User: How can a small helical binder satisfy a site where greasy side chains lie among acidic ones? The target is a lipocalin-like domain-containing protein from Robiginitalea.

Target: MKVLKEISKLFLLSALLTSSFLMVSCSNDSGDDAPASIVGTWDARELRIDENTATEDELLAKDFLDILAAKDCYILSLTFNADGTAEAENSSEYLDLSGLATGNFDIPCPSQSNVEQATYTFENGQLTVVDAMGVTSTAEASVSGNQLILQLEGSVFDDVVSDGELVFVKR

Starting binder: SSILERYIKEFPEKYDEAKARFEKMEKKFEENRPRMSWFAKLRLGLIINILRKFLRVLKEVLEQQQ

The predicted pose of the binder on its target:
């Protein structure tokens, strides 16, 4: 009788573990439940910064990004390839702000850009990049649906650069 | 946009100050660039390019007033 009770406990425990594994595996093998991939091309839509700590120069740059993004003009894009290569495309050098001198805030979207190559890994919300100069750096990143958010540290210029986020939308 | 409008309205009084602040920022960025994280370069490179273009506009407005 003691041996039969112990066998029953082991069988119940084994059945629960087996059922949990099978049910979890079956439920989680849906293709639509897979974690969102960083692979693709991402357009910078917004610089999120705290207006209480940001400088006027940072807030001015944010305003220009917002103006351009409102007409679907993106001046910074990131591409992450499945082979572990990445690219940063930046057209901000080619902005024509001359219309502002006469009160025209309709900024033309630039047609030229600079492209910089890199390599990357993305694991557990950590994006690690080796740039063209061989410098390795890491930031927190999150991918959810068609949104990529990079966490930005404000440590390089204590008076000018605050903590913030770059928000990207998938192309 | 309120910050942009304020800068343009105040430009004759603010240009030299804004230019000096930008030149200090640009020099600091260039000095640190070889050791700067890729993420910091994305953000600061973007900000510096926008500010450089804006200061050129402010200078043009000042010259038109003279």
């Amino acid at each position: 009788m003691k041996v039969l009770k112990e066998i029953s406990k082991l069988f119940l425990l084994s059945a629960l573990l087996t059922s949990s594994f099978l049910m979890v595996s079956c439920s989680n093998d849906s293709g639509d439940d897979a974690p969102a991939s960083i692979v693709g091309t991402w357009d910078a839509r917004e610089l999120r910064i705290d207006e209480n700590t940001a400088t006027e120069d940072e807030l001015l740059a944010k305003d220009f990004l917002d103006i351009l993004a409102a007409k679907d003009c993106y001046i910074l894009s990131l591409t992450f390839n499945a082979d572990g290569t990445a690219e940063a495309e930046n057209s901000s050098e080619y902005l024509d702000l001359s219309g502002l001198a006469t009160g025209n805030f309709d900024i033309p979207c630039p047609s030229q850009s600079n492209v910089e190559q890199a390599t990357y890994t993305f694991e557990n919300g950590q994006l690690t990049v080796v740039d063209a100069m061989g410098v390795t750096s890491t930031a927190e990143a999150s991918v959810s649906g068609n949104q990529l958010i990079l966490q930005l540290e404000g440590s390089v210029f204590d008076d000018v650069v605050s903590d913030g986020e770059l928000v990207f939308v998938k192309r | 946009s309120s910050i942009l409008e304020r800068y343009i309205k105040e430009f004759p009084e603010k240009y030299d100050e804004a230019k000096a602040r930008f030149e200090k920022m640009e020099k600091k960025f260039e000095e640190n660039r070889p050791r700067m994280s890729w993420f910091a370069k994305l953000r600061l490179g973007l900000i510096i390019n926008i500010l450089r273009k804006f200061l050129r506009v402010l200078k043009e407005v000042l010259e038109q007033q003279q």

Advisor: It has to cover nonpolar surface without stranding charges away from water. Here the binder uses two helices joined by a loop. All structures and outcomes are computed rather than measured, with each edit judged by how a model rates the predicted interface.

User: What do I8Y and L51M do?

Advisor: The ranking hardly moves, so the start remains the best design so far. In helix 1, Y8 trades contact with target F105 for a hydrogen bond to the backbone of target L100. In helix 2, M51 keeps target D57 and also reaches L60.

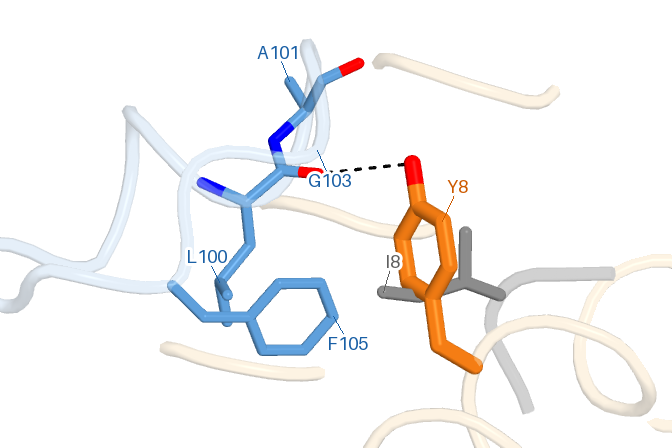
I8Y near target L100 and F105, with the old side chain gray, the new one orange and target residues blue. Only one of the repeated predictions is pictured each time, with dashes for its possible hydrogen bonds; a bond that most other predictions lack is treated as absent in the text.

User: And S1E, I3V and Y7H, early in the chain?

Advisor: They rank about level and are dropped. E1 finds no steady partner, V3 shifts from target L59 and L60 to D63, and H7 hydrogen-bonds to target D63 instead of E56. This end seems to accommodate alternative contacts.

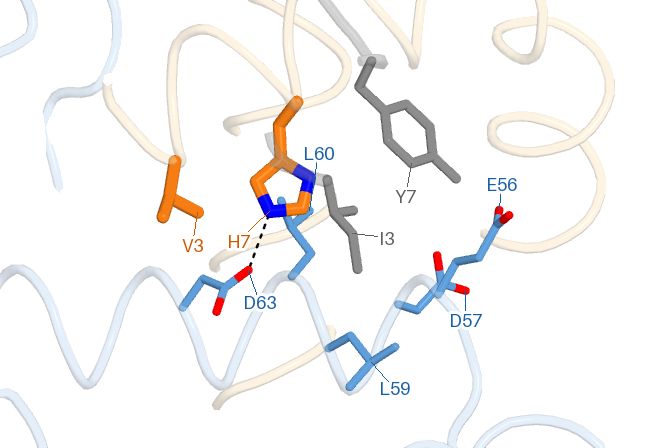
Y7H and I3V near target E56, L59, L60 and D63.

User: How about K41S and I50K in helix 2?

Advisor: That design ranks far worse. S41 loses the salt bridge to target D131. K50 hydrogen-bonds to the backbone of target A61, but brings charge where isoleucine lay against target A61 and F64. Either could be costly.

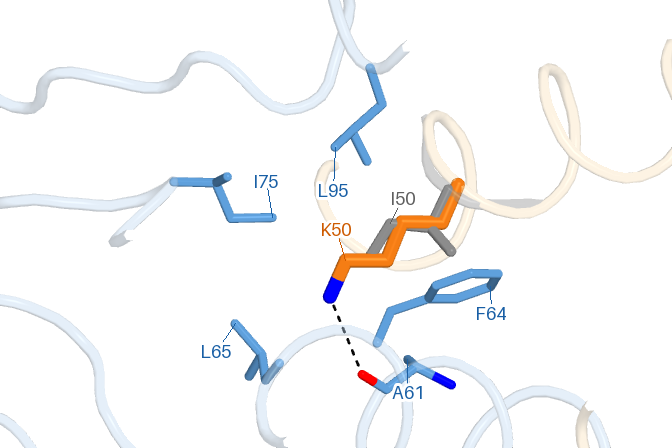
I50K near target A61, F64 and L65.

User: What comes of L4I, Y7K and Q64F?

Advisor: There is no real change, and none is kept. I4 retains leucine's nonpolar partners, including target F64 and F105. K7 replaces a hydrogen bond to target E56 with a salt bridge, while F64, at the binder's far end, makes no lasting contact.

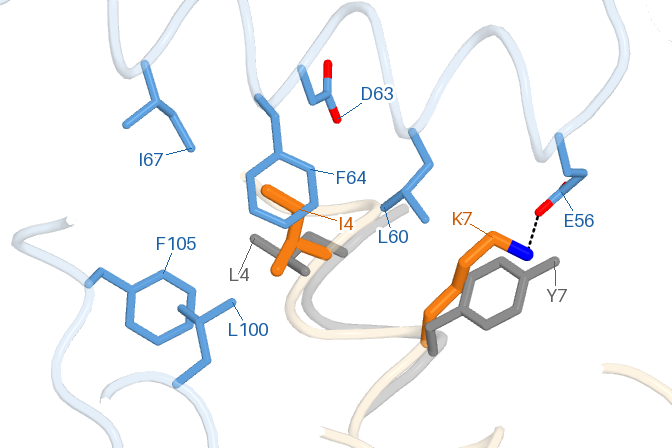
L4I and Y7K near target E56, L60, F64 and F105.

User: And L42I with I47F, both in helix 2?

Advisor: The result is roughly a tie, so the start stays. I42 moves from target L78 to L76 and A88. The larger F47 spreads from target A61 onto D57, E58, V160 and V161, yet the extra coverage brings no net gain.

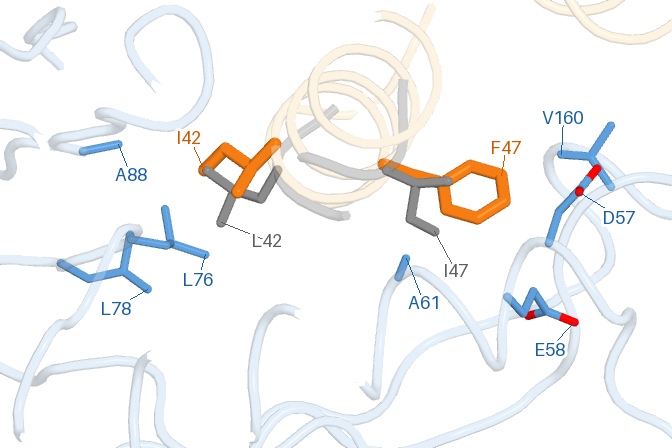
I47F and L42I near target A61, L76, L78, A88 and V160.

User: What about S1D, K28E and W38L?

Advisor: This ranks better and becomes the best design so far, carrying all three forward. Early in helix 2, L38 keeps target A88 and V129, leaves L78 and meets E116; a smaller side chain may fit more easily. D1 has no steady contact, and E28 still touches target F157. Binder I3 and L4 now reach target I67. No single edit can take the credit.

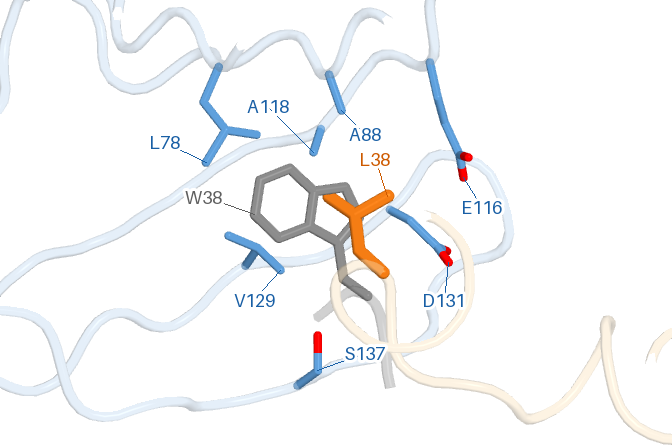
W38L near target L78, A88, E116 and V129.

User: How do E5F and K53R fare?

Advisor: By the model, binding is less likely. In helix 2, R53 repeats lysine's hydrogen bonds to the backbone of target E93 and L95. In helix 1, F5 loses target F105, and binder I3 and L4 leave target I67, so the trouble may lie there.

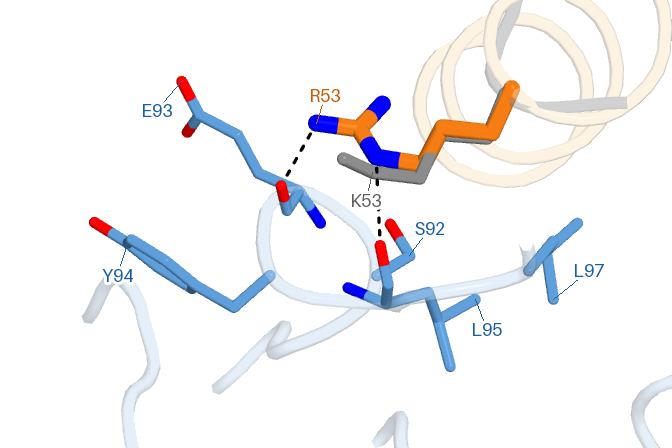
K53R near target E93, L95 and L97.

User: And E5F with M25Q and P34I, all in helix 1?

Advisor: They rank worse. F5 moves to target L100, and I34 has no steady partner. Q25 hydrogen-bonds to target D57 but gives up methionine's contact with V160, perhaps a poor exchange for nonpolar cover.

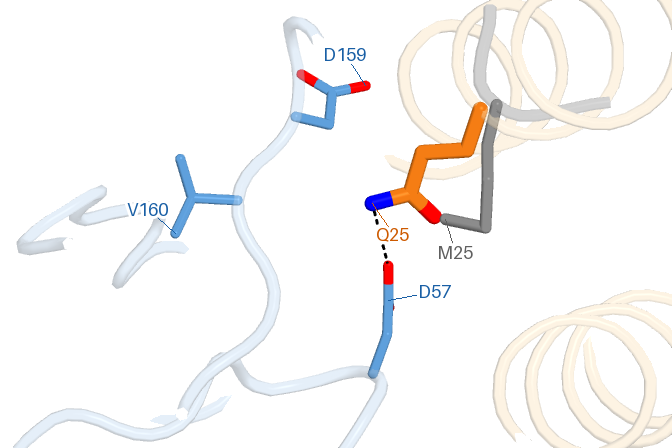
M25Q near target D57 and V160.

User: What happens with E5I, Y7W and V57D?

Advisor: The design ranks far worse. Valine 57, in helix 2, nestled against target L97, L100 and A101; aspartate loses the latter two and approaches target D96, where like charges probably repel. I5 and W7 only graze the target, and the hydrogen bond to target D63 is gone.

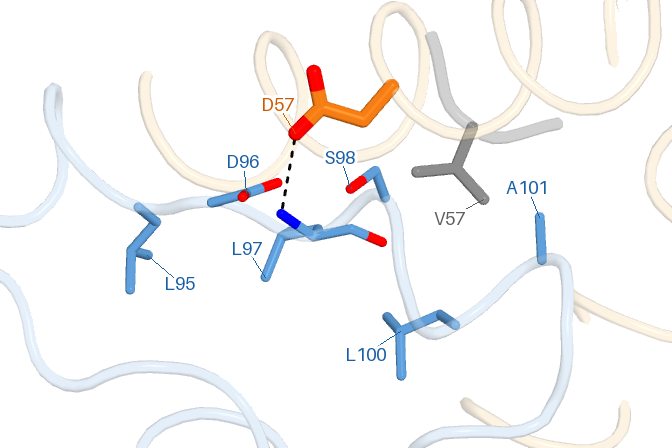
V57D near target D96, L97, L100 and A101.

User: And E5Q with V57A?

Advisor: The model rates this less likely to bind. Q5 lets go of target F105. A57 adds no charge, but seems too short to cover target L97, L100 and A101.

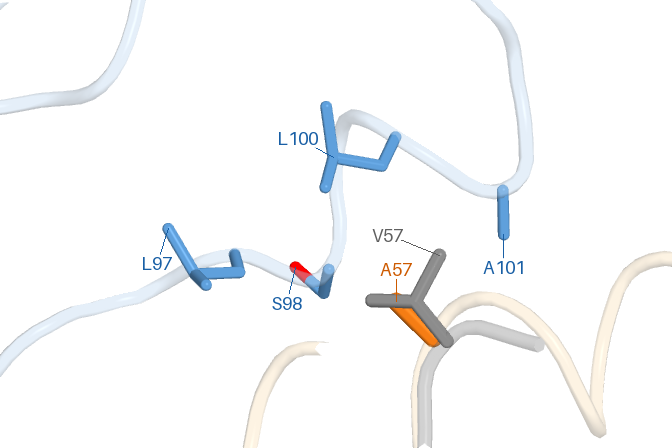
V57A near target L97, L100 and A101.

User: What do N49Y and E60F do in helix 2?

Advisor: Together they rank worse. Y49 stays against target S92 and E93 but loses asparagine's hydrogen bond to S92, which may need a compact polar group. F60 merely touches target A101, as glutamate did.

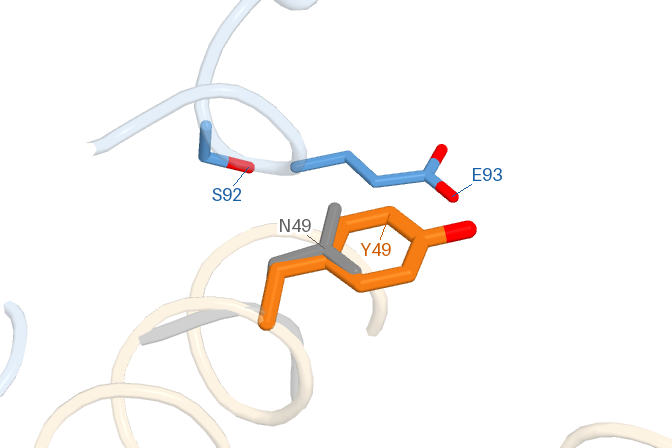
N49Y near target S92 and E93.

User: How about F11Y and E28R in helix 1?

Advisor: The pair ranks better, and both are kept in the new best design so far. R28 still rests on target F157 and adds a salt bridge to D159, while Y11, like phenylalanine, only brushes target E56. Charge pairing is the likelier explanation, though it is not tested alone.

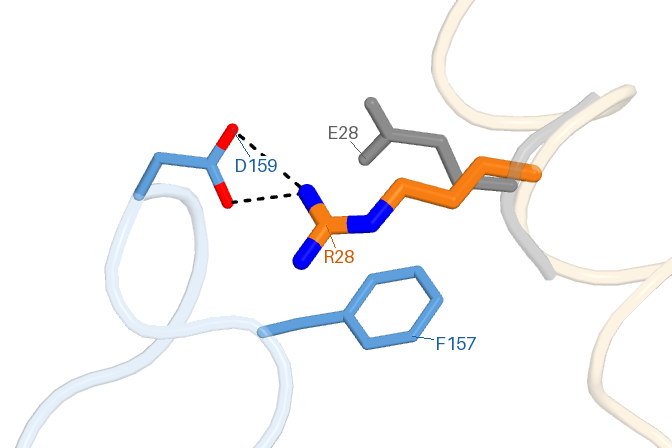
E28R near target F157 and D159.

User: And L4I with R56Q?

Advisor: This ranks worse. I4 keeps target F64 and F105 but loses I67 and I107, and binder position 56 has no steady contact either way. L4I was tolerated earlier, before leucine reached those residues, so its effect may depend on context.

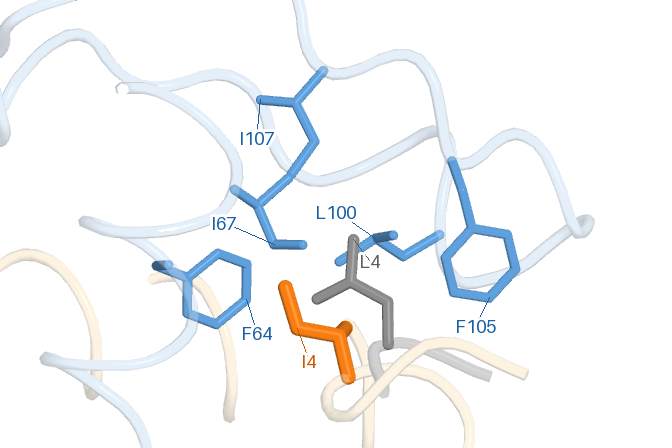
L4I near target F64, I67, F105 and I107.

User: What follows from R21H, M25R and V61S?

Advisor: Predicted binding becomes far less likely. In helix 1, H21 hydrogen-bonds to target D57 but forfeits arginine's salt bridges to E56 and D57. R25 pairs with target D57 while losing V160, and S61 in helix 2 nearly leaves target A101. The new salt bridge apparently cannot cover the losses.

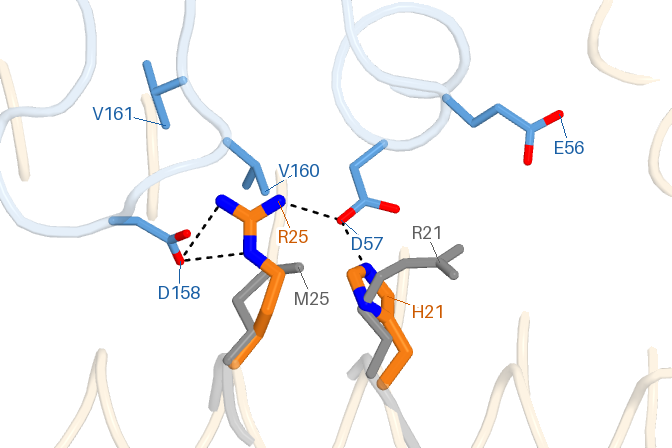
M25R and R21H near target E56, D57 and V160.

User: And E5Q, P34G and R43V?

Advisor: They rank about the same and are set aside. Q5 keeps target F105, and G34 remains peripheral. In helix 2, V43 holds target L152 but loses V161, a salt bridge to E58 and a hydrogen bond to the S162 backbone. The contacts do not explain why this costs so little.

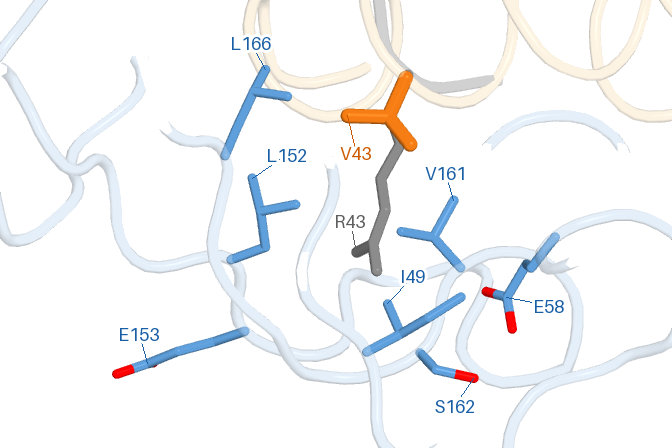
R43V near target E58, L152, V161 and S162.

User: What about L4K, M25Q and E60M?

Advisor: The ranking is far worse. K4 retains only target F105, losing F64, I67 and I107, a greasy patch that probably suits charge poorly. Q25 keeps target V160 and hydrogen-bonds to D159, while M60 adds contact with target S98.

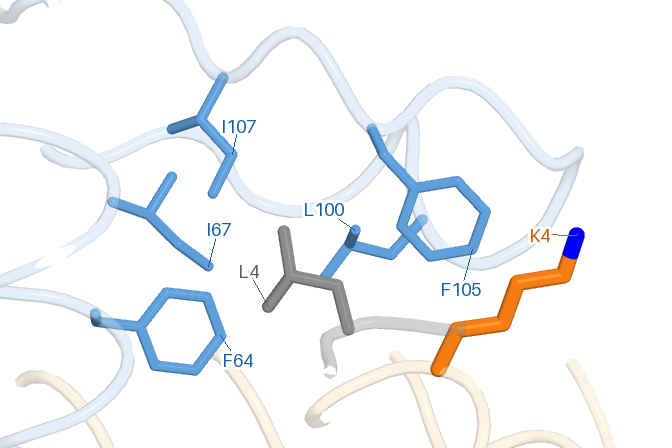
L4K near target F64, I67, F105 and I107.

User: How do Y11T, S37A and L38Y fare?

Advisor: They rank worse. Y38 keeps target V129 but trades A88 and E116 for D131, again hinting that a large ring suits this spot less well. T11 and the loop's A37 replace residues that hardly touched the target.

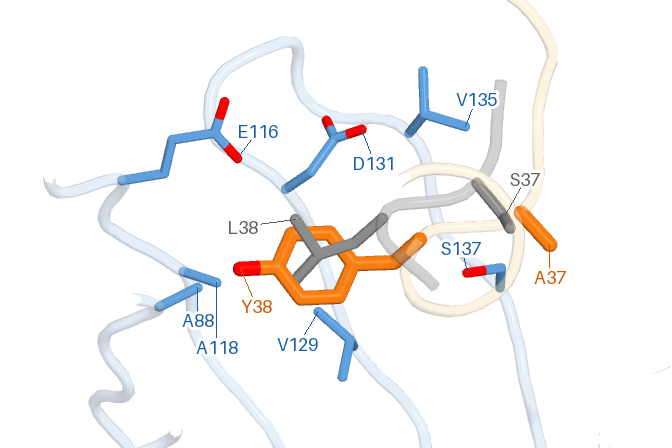
L38Y and S37A near target A88, E116, V129 and D131.

User: And R21H, L44I and V57I?

Advisor: By the model, this is far less likely to bind. In helix 2, I44 adds target V160 and V161, and I57 adds target S98. H21 again loses its salt bridges, making it a suspect, although crowding by either isoleucine is possible.

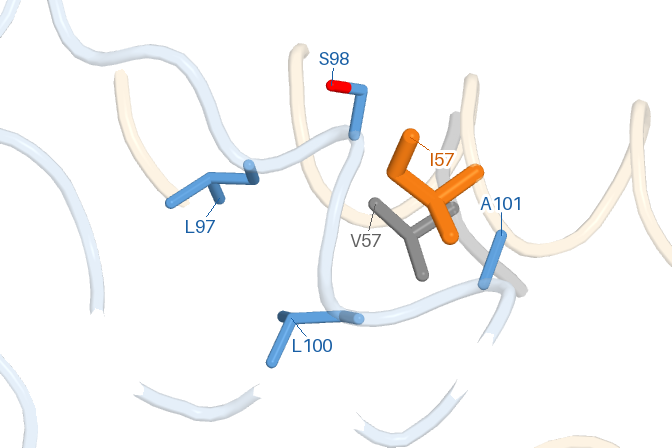
V57I near target L97, S98, L100 and A101.

User: Which design is best overall?

Advisor: The one from round twelve, which differs from the start by S1D, F11Y, K28R and W38L. It ranks better than the start, and its predicted interface is confident.

Final binder: DSILERYIKEYPEKYDEAKARFEKMEKRFEENRPRMSLFAKLRLGLIINILRKFLRVLKEVLEQQQ

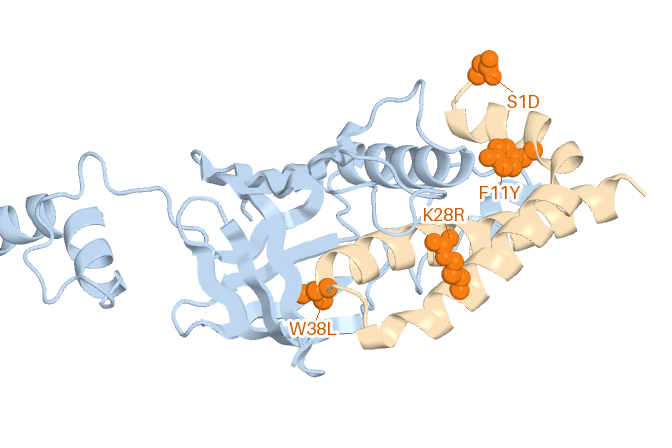
The final complex, with the target pale blue, the binder pale orange and the changed side chains as orange spheres.

User: What does this target want from a binder?

Advisor: The predictions favor a nonpolar core. Binder L4 covers target F64, I67, F105 and I107; binder L38 and F39 cover the strands around target V129; and binder I50, F54 and V57 meet target A61, F64, L97 and L100. Some of these, including F39 and F54, were never varied.

Around that core, they favor positive side chains facing acids: binder R21 with target E56 and D57, R28 with target D159, and K41 with target E116 and D131. Binder N49 supplies a compact hydrogen-bonding partner for target S92.

They disfavor charge at binder positions 4, 50 and 57, replacing V57 or M25, histidine at 21 and a large ring at 38. Since edits always came in groups, each of these preferences is an inference.